Mutational series of a minibinder against the ribonuclease P protein

The target was the ribonuclease P protein component from Chromatiaceae.

Target sequence: MKQFGFTRLMRLVDPGDFKQIFAAGERVSSKAFTVLYHSNSLEYPRLGMAIPRKHFSRAVDRNRIKRLVRESFRQRQQVLGGRDLVVLSKPGINRHPNSDLLRCLERQWIGLVKQCSDS

Starting binder sequence: NPEDEREELEAQFFHLMFDMSEMIRKGDLDAGKIRRSLEEIIRIVREAERLGVMSRDLEGQAIYSLMLYDELVARRRAAQ

Structure prediction before any mutation:
Amino acid sequence: MKQFGFTRLMRLVDPGDFKQIFAAGERVSSKAFTVLYHSNSLEYPRLGMAIPRKHFSRAVDRNRIKRLVRESFRQRQQVLGGRDLVVLSKPGINRHPNSDLLRCLERQWIGLVKQCSDS
Amino acid sequence: NPEDEREELEAQFFHLMFDMSEMIRKGDLDAGKIRRSLEEIIRIVREAERLGVMSRDLEGQAIYSLMLYDELVARRRAAQ
Repeated sequence: MKQFGFTRLMRLVDPGDFKQIFAAGERVSSKAFTVLYHSNSLEYPRLGMAIPRKHFSRAVDRNRIKRLVRESFRQRQQVLGGRDLVVLSKPGINRHPNSDLLRCLERQWIGLVKQCSDS
Repeated sequence: NPEDEREELEAQFFHLMFDMSEMIRKGDLDAGKIRRSLEEIIRIVREAERLGVMSRDLEGQAIYSLMLYDELVARRRAAQ
């Protein structure tokens, strides 16, 4: 379960579940990624990835981006807290080196946490 | 492998759902875009069946995608 949590984080069984993320969710965008997020009732974050082959000319580039997103998420789990997140790649993402993509994700993680009102 | 193929089709559905949701929010009711959205739903379902990787998750994504398509069609008809 825990080792496979990333692929099962977005269990979408009915339209209400999709509505929480796609229609009602908050967004943080960069040139490379859109991050959709919505609060969950858990004490840990969950990740969905929307990184389709059509944004890449080669499968190795797509796999590299998937690993990059998973690793960035894994390192930031404590910061992300109880949120469900979907990371969508944008067309043209291959034009950016890995260091820039990681910096984009880091800024997006921090940005979405700050958007939550501190009590 | 089958799990990699399933993940790819899910990624395609998530992007399609995002794109249609944005079309609704922005009032972008272009008939060609709406038609291509339906064609894409059908293509993804047929590919999942061809590869033998259809799942309850993919079926749910297809159903929600069709609901978004119906919403776009209804809004376009109301705007004509």

Every structure and every effect on binding described here was computed by a predictive model, and none was measured.

Candidate 1 carried A11->M in the binder's first helix and came out behind the starting sequence in the prediction. The alanine had fitted against target A50, I51 and P52, whereas methionine lay against target M49 and K66. Nearby, binder E8 lost its contact with target P52 and its hydrogen bond to the R53 backbone, and it replaced binder E5 as the salt-bridge partner of R53. The site probably had too little room for a long side chain. The starting design remained the parent sequence.

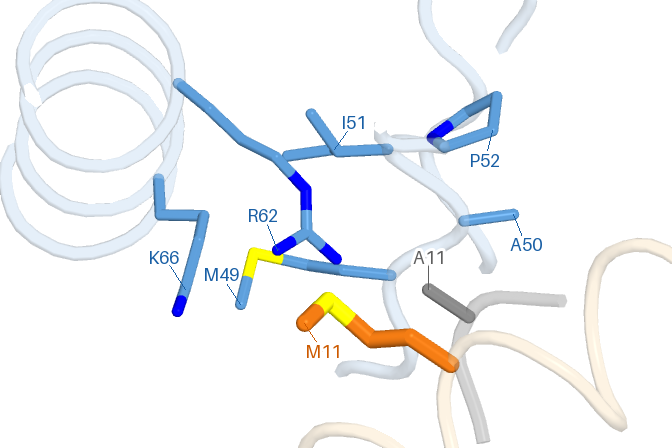
A11->M is shown with the old side chain in gray, the new one in orange and target M49, A50, I51, P52, R62 and K66 in blue. The close-ups each come from a single predicted structure, whose polar contacts are dashed; the discussion ignores those that don't recur across predictions.

Candidate 2, E8->D, was predicted to be beneficial. The glutamate had rested against target P52, R53 and R62, with a hydrogen bond to the R53 backbone and a salt bridge to R62. Aspartate, shorter by one methylene, gave up P52 and R62 but kept the backbone hydrogen bond and paired its charge with R53. Its length seemed to suit holding both the main chain and the side chain of that arginine. The mutation was carried forward.

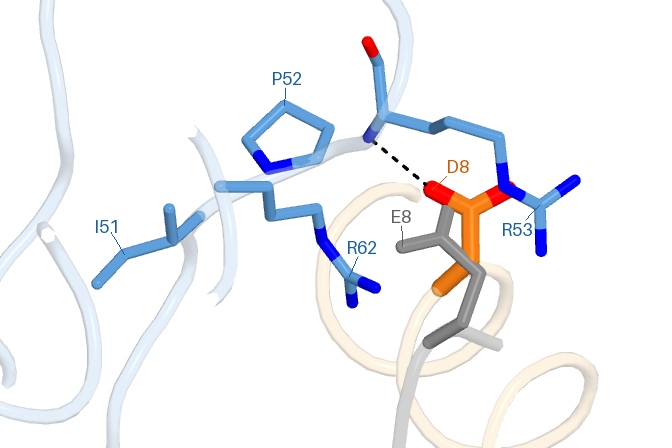
E8->D is drawn beside target I51, P52, R53 and R62.

Candidate 3 combined E7->Y with Y64->W and fell behind the new parent sequence in the prediction. At binder position 7, a salt bridge to target K66 gave way to packing against R62 and K66 and hydrogen bonds to the backbone of M49 and I51. In the third helix, binder Y64 had touched target F18, K19 and F22, but tryptophan reached only K19. Binder Q61 also left target F18, while binder D8 gained a salt bridge to R62. Poorer coverage of the target's phenylalanines may have outweighed the new polar contacts, although the two mutations were not separated. Neither was kept.

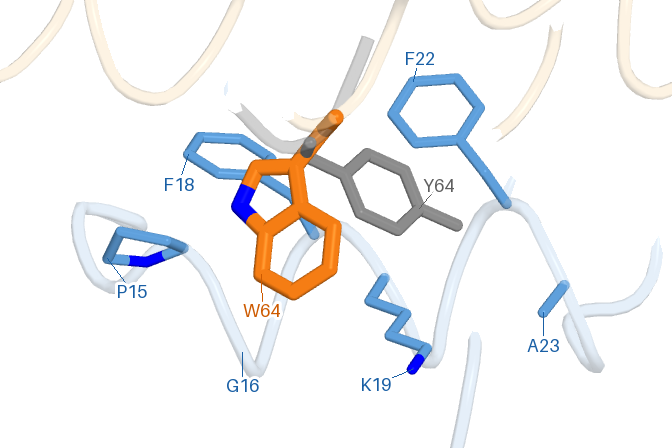
Y64->W is shown with target P15, G16, F18, K19, F22 and A23.

Candidate 4, with E5->D and E7->D, came out ahead in the prediction. Binder D5 preserved the salt bridge to target R53, and binder D7 paired with both R62 and K66, where the glutamate had paired only with K66. Farther along the helix, binder F14 picked up a contact with target L12. The shorter acids plausibly placed their charges better against this basic patch, with less flexibility to lose on binding, but the gain could not be assigned to either alone. Both entered the parent sequence, which now held D5, D7 and D8.

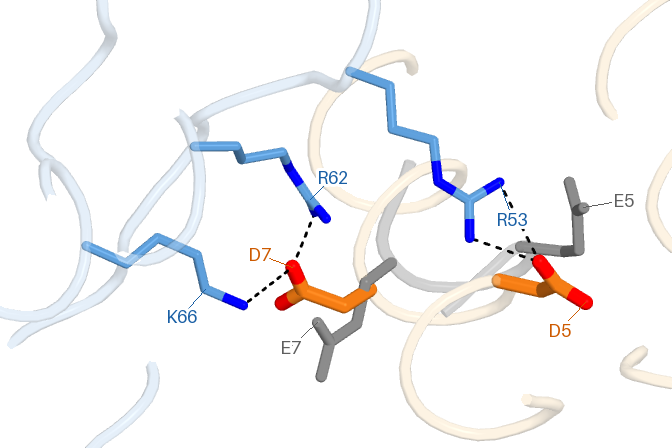
E5->D and E7->D appear with target R53, R62 and K66.

In candidate 5, H15->F together with S21->L was predicted to be strongly deleterious. Binder H15 had been hydrogen-bonded to the backbone of target A50 and S89 while lying against A50, P52 and L88. Phenylalanine retained that packing and added target H55, but its ring had no nitrogens to make the hydrogen bonds. Binder L21 touched target F22, as the serine had. Among other shifts, binder D7 lost its salt bridge to R62 and binder D4 gained one to K66. The missing backbone bonds were a likely cost, though the leucine could have contributed. The pair was dropped.

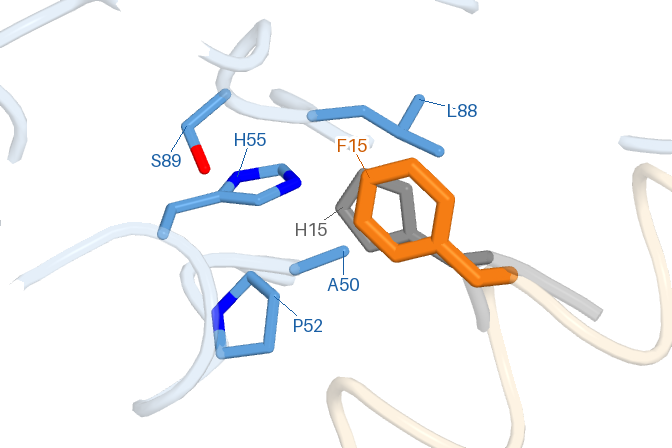
H15->F is drawn among target A50, P52, H55, L88 and S89.

Candidate 6 introduced A11->T and S21->T, and the prediction put it far behind the parent sequence. Binder T11 met the same target residues as alanine, A50, I51 and P52, while T21 only grazed target F22 and R27, where serine had sat against F22. Binder D8 lost its salt bridge to R53, H15 its hydrogen bond to S89, and Q61 its contact with target F18. Threonine is branched close to the backbone and is a poor helix former, so either substitution might have unsettled the seating of the first helix. Both were discarded.

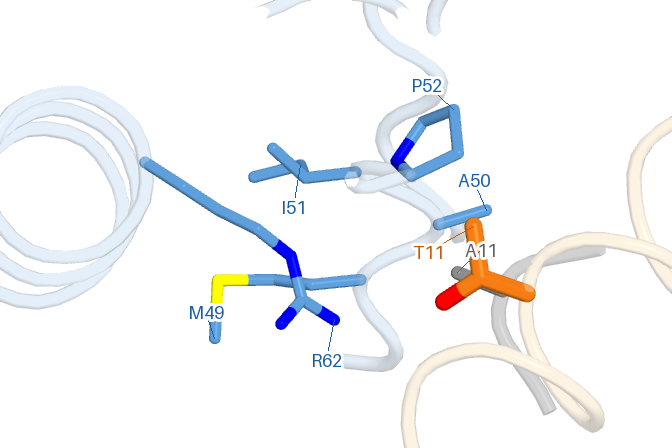
A11->T is shown against target M49, A50, I51, P52 and R62.

For candidate 7, H15->A with M17->Y, the predicted effect was strongly deleterious. Alanine lost the histidine's backbone hydrogen bonds and made only faint contact with target A50 and L88. Binder M17 had spanned target F18 and F22, but tyrosine touched F22 alone. In addition, binder Q61 came away from target F18 and Y64 from target F22, while binder F14 exchanged target L12 for F18. Both the polar anchor and the hydrophobic patch appeared to suffer, in unknown proportions. The parent sequence was unchanged.

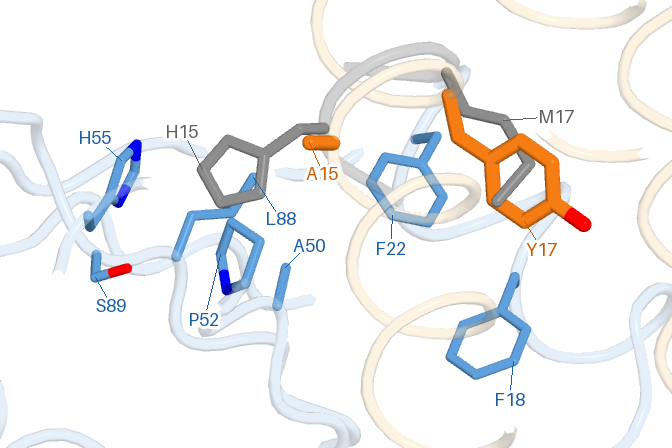
H15->A and M17->Y appear with target F18, F22, A50, P52, H55, L88 and S89.

Candidate 8 paired binder F18->Y with Q61->M and came out behind in the prediction. Tyrosine occupied the same site as the binder's phenylalanine, among target F22, R27, T34, L36 and L88, and methionine touched target F18 just as glutamine had. The contacts did not explain the result. Burying a hydroxyl without a partner was one possible cost, but the tyrosine was not tested alone. Neither mutation was retained.

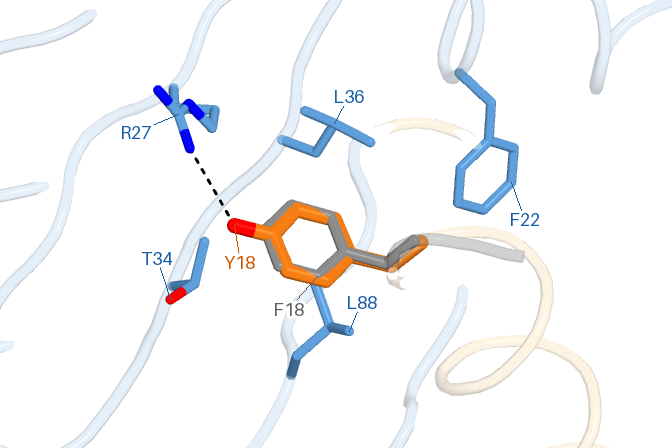
Binder F18->Y is drawn with target F22, R27, T34, L36 and L88.

Candidate 9, G60->A in the third helix, was predicted to be neutral. Glycine and alanine both only brushed target V13 and F18, so the added methyl group apparently found little to engage at this edge of the interface. The parent sequence kept G60.

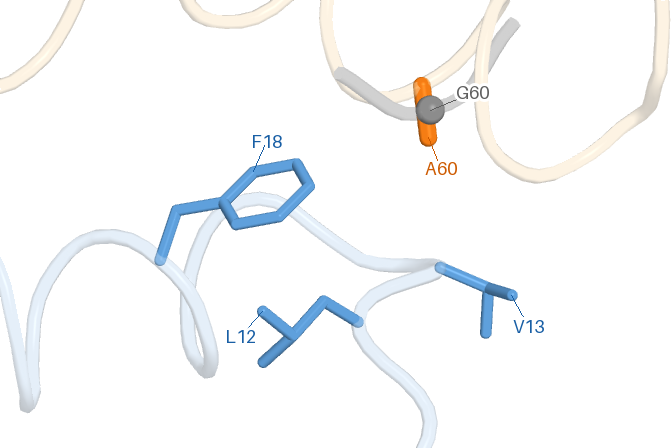
G60->A is shown near target L12, V13 and F18.

Candidate 10 carried binder D8->G and F18->I and landed far behind in the prediction. Glycine gave up the hydrogen bond, salt bridge and packing with target R53, leaving only a glancing contact with R62. Isoleucine still met target F22, L36 and L88 but fell short of R27 and T34. Elsewhere, binder D7 lost R62 and H15 lost its bond to S89, amid rearrangements of binder D4 and F14. Each mutation removed interactions, and glycine may also have loosened the helix, so both were plausible causes. They were not carried forward.

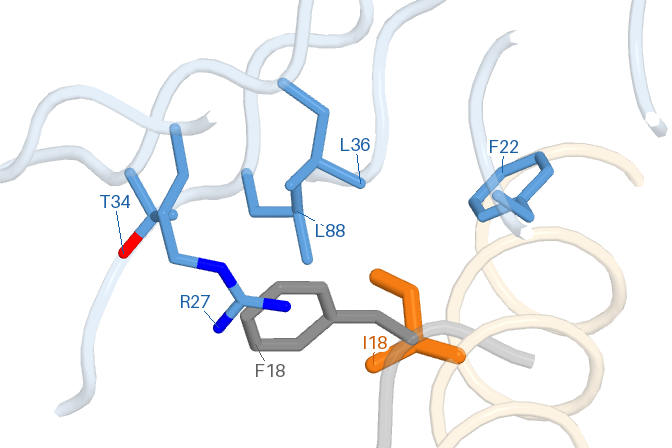
Binder F18->I appears among target F22, R27, T34, L36 and L88.

Candidate 11, D7->F plus H15->L, was predicted to be deleterious. Binder F7 lay along target M49, R62 and K66 in place of the aspartate's salt bridges. Binder L15 preserved the packing on target A50, P52 and L88 but could not hydrogen-bond to the backbone. Binder D4 gained a salt bridge to K66, I63 reached target P15, and F14 traded target L12 for F18. Nonpolar contact seemed an incomplete substitute for the polar interactions removed, though the share of each position was unresolved. The parent sequence stood.

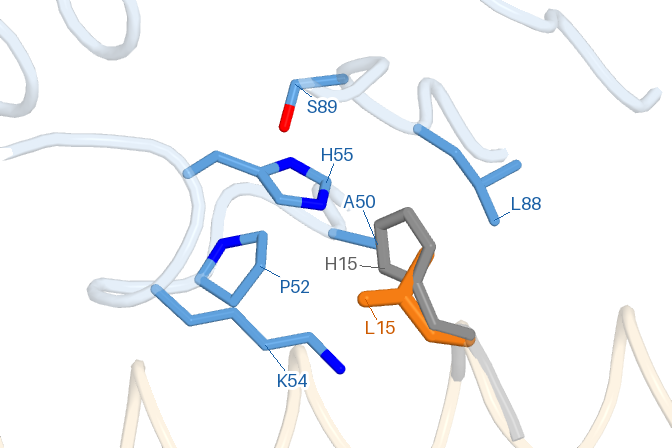
H15->L is drawn beside target A50, P52, K54, H55, L88 and S89.

With D7->N alone, candidate 12 came out about level with the parent sequence in the prediction. Asparagine formed hydrogen bonds to target R62 and K66, the residues with which aspartate had formed salt bridges. This suggested that a short polar side chain reaching both mattered more at binder position 7 than a formal charge. D7 stayed in place.

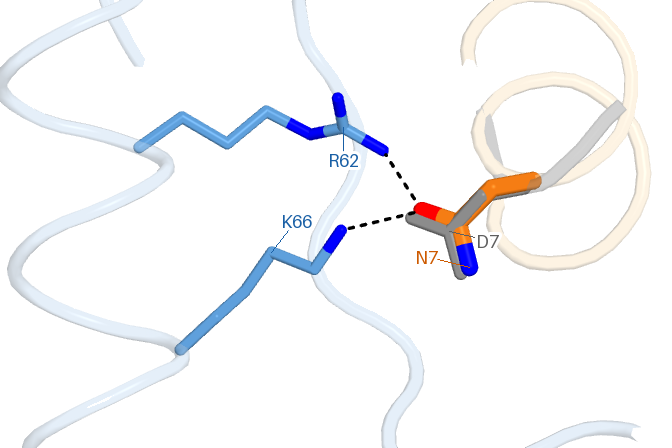
D7->N is shown with target R62 and K66.

Binder F18->W, the only mutation in candidate 13, was predicted to be deleterious. Tryptophan kept the contacts with target F22, R27, L36 and L88 but lost T34. The larger ring probably matched the site less well, and together with the tyrosine and isoleucine candidates this pointed to a preference for the particular shape and nonpolar character of phenylalanine. The mutation was dropped.

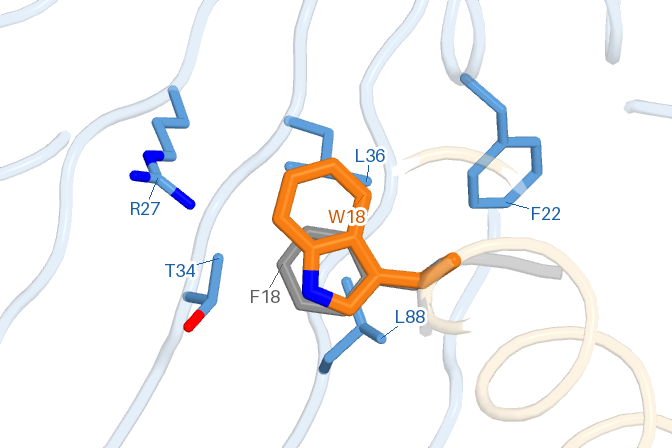
Binder F18->W is drawn against target F22, R27, T34, L36 and L88.

Candidate 14, D8->W, came out far behind in the prediction. Tryptophan still leaned on target R53 but made neither the salt bridge nor the backbone hydrogen bond. Binder A11 lost target P52, H15 lost its bond to S89, and F14 moved from target L12 to F18 and G48, while binder E10 gained a salt bridge to target R11. The bulky ring seemed both to remove a polar anchor and to displace the neighboring turns of helix. D8 was retained.

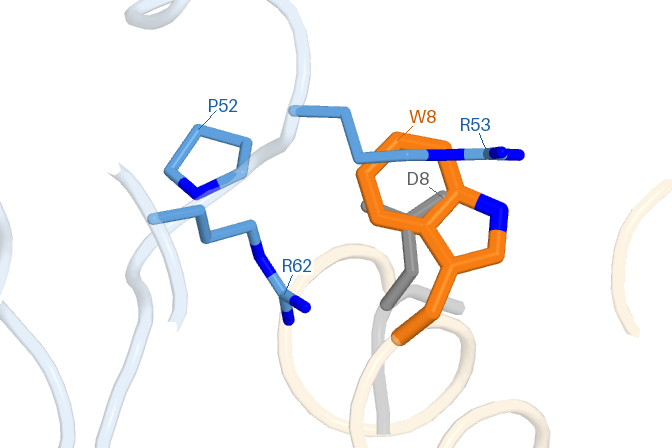
D8->W appears next to target P52, R53 and R62.

Candidate 15 joined D4->A to D5->P, a combination predicted to be strongly deleterious. Binder D4 had formed salt bridges with target R53 and R62, and D5 with R53, but neither replacement stayed in contact with the target. Binder E10 paired with target R11, and F14 again left target L12 for F18 and G48. Removing negative charge opposite the arginines was a likely cause, and proline might also have altered the start of the helix. Neither mutation was adopted.

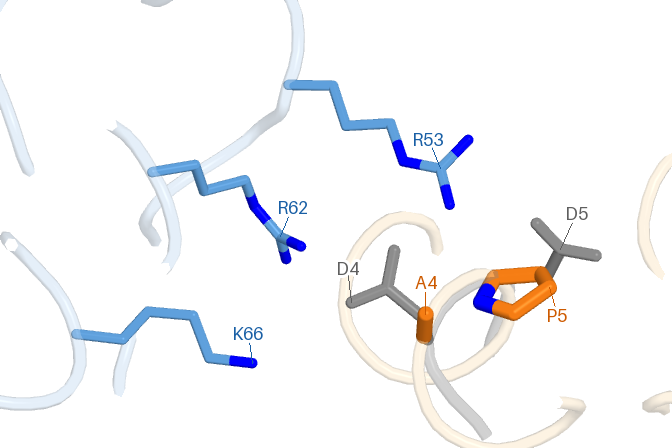
D4->A and D5->P are shown with target R53, R62 and K66.

Candidate 16, G60->S, made no appreciable difference in the prediction. Glycine had been in marginal contact with target V13 and F18, and serine only skimmed target F18. As with alanine, a small side chain seemed to be tolerated here without contributing. The parent sequence was left as it was.

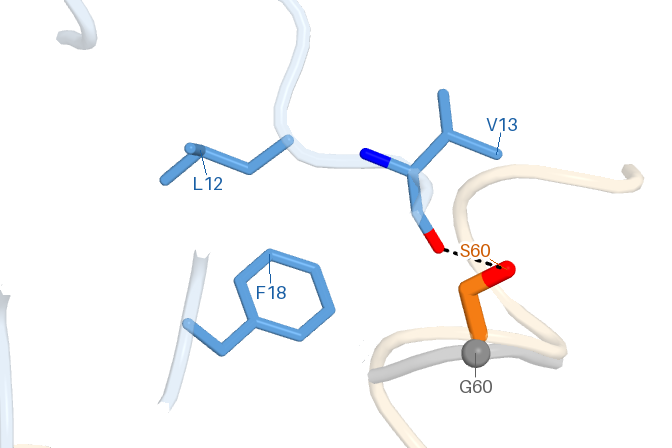
G60->S is drawn near target L12, V13 and F18.

The best design overall was candidate 4, which differed from the start by E5->D, E7->D and E8->D. It came out far ahead of the starting sequence in the prediction, and its interface was modelled with confidence.

Final binder sequence: NPEDDRDDLEAQFFHLMFDMSEMIRKGDLDAGKIRRSLEEIIRIVREAERLGVMSRDLEGQAIYSLMLYDELVARRRAAQ

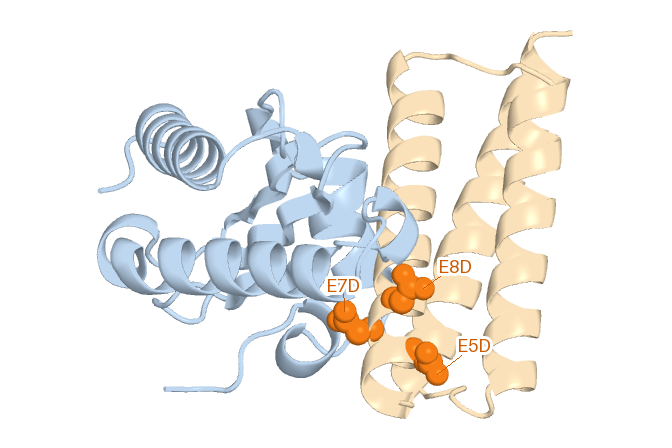
The whole final complex is shown with the target in pale blue, the binder in pale orange and the side chains that differ from the start as orange spheres.

Taken together, the predictions favored a binder whose first helix presented short acidic side chains at positions 4, 5, 7 and 8 to target R53, R62 and K66. The clearest preference was for aspartate at position 8, where it held both the backbone and the charge of R53, while position 7 accepted asparagine about equally well. Further along, they favored a small alanine at position 11 against target A50 to P52, and phenylalanine at position 18 among target F22, R27, T34, L36 and L88. Histidine, able both to pack and to hydrogen-bond to the target backbone, appeared preferred at position 15, although it was only ever replaced alongside another mutation.

Binder F14, M17, S21, Q61 and Y64 covered the hydrophobic patch around target F18 and F22 in the best model, and position 60 was indifferent among the small residues tried. The predictions disfavored added bulk at binder positions 8, 11 and 18, and they went against candidates that stripped the acidic cluster, placed threonines at positions 11 and 21, or traded the polar anchors for purely hydrophobic contact.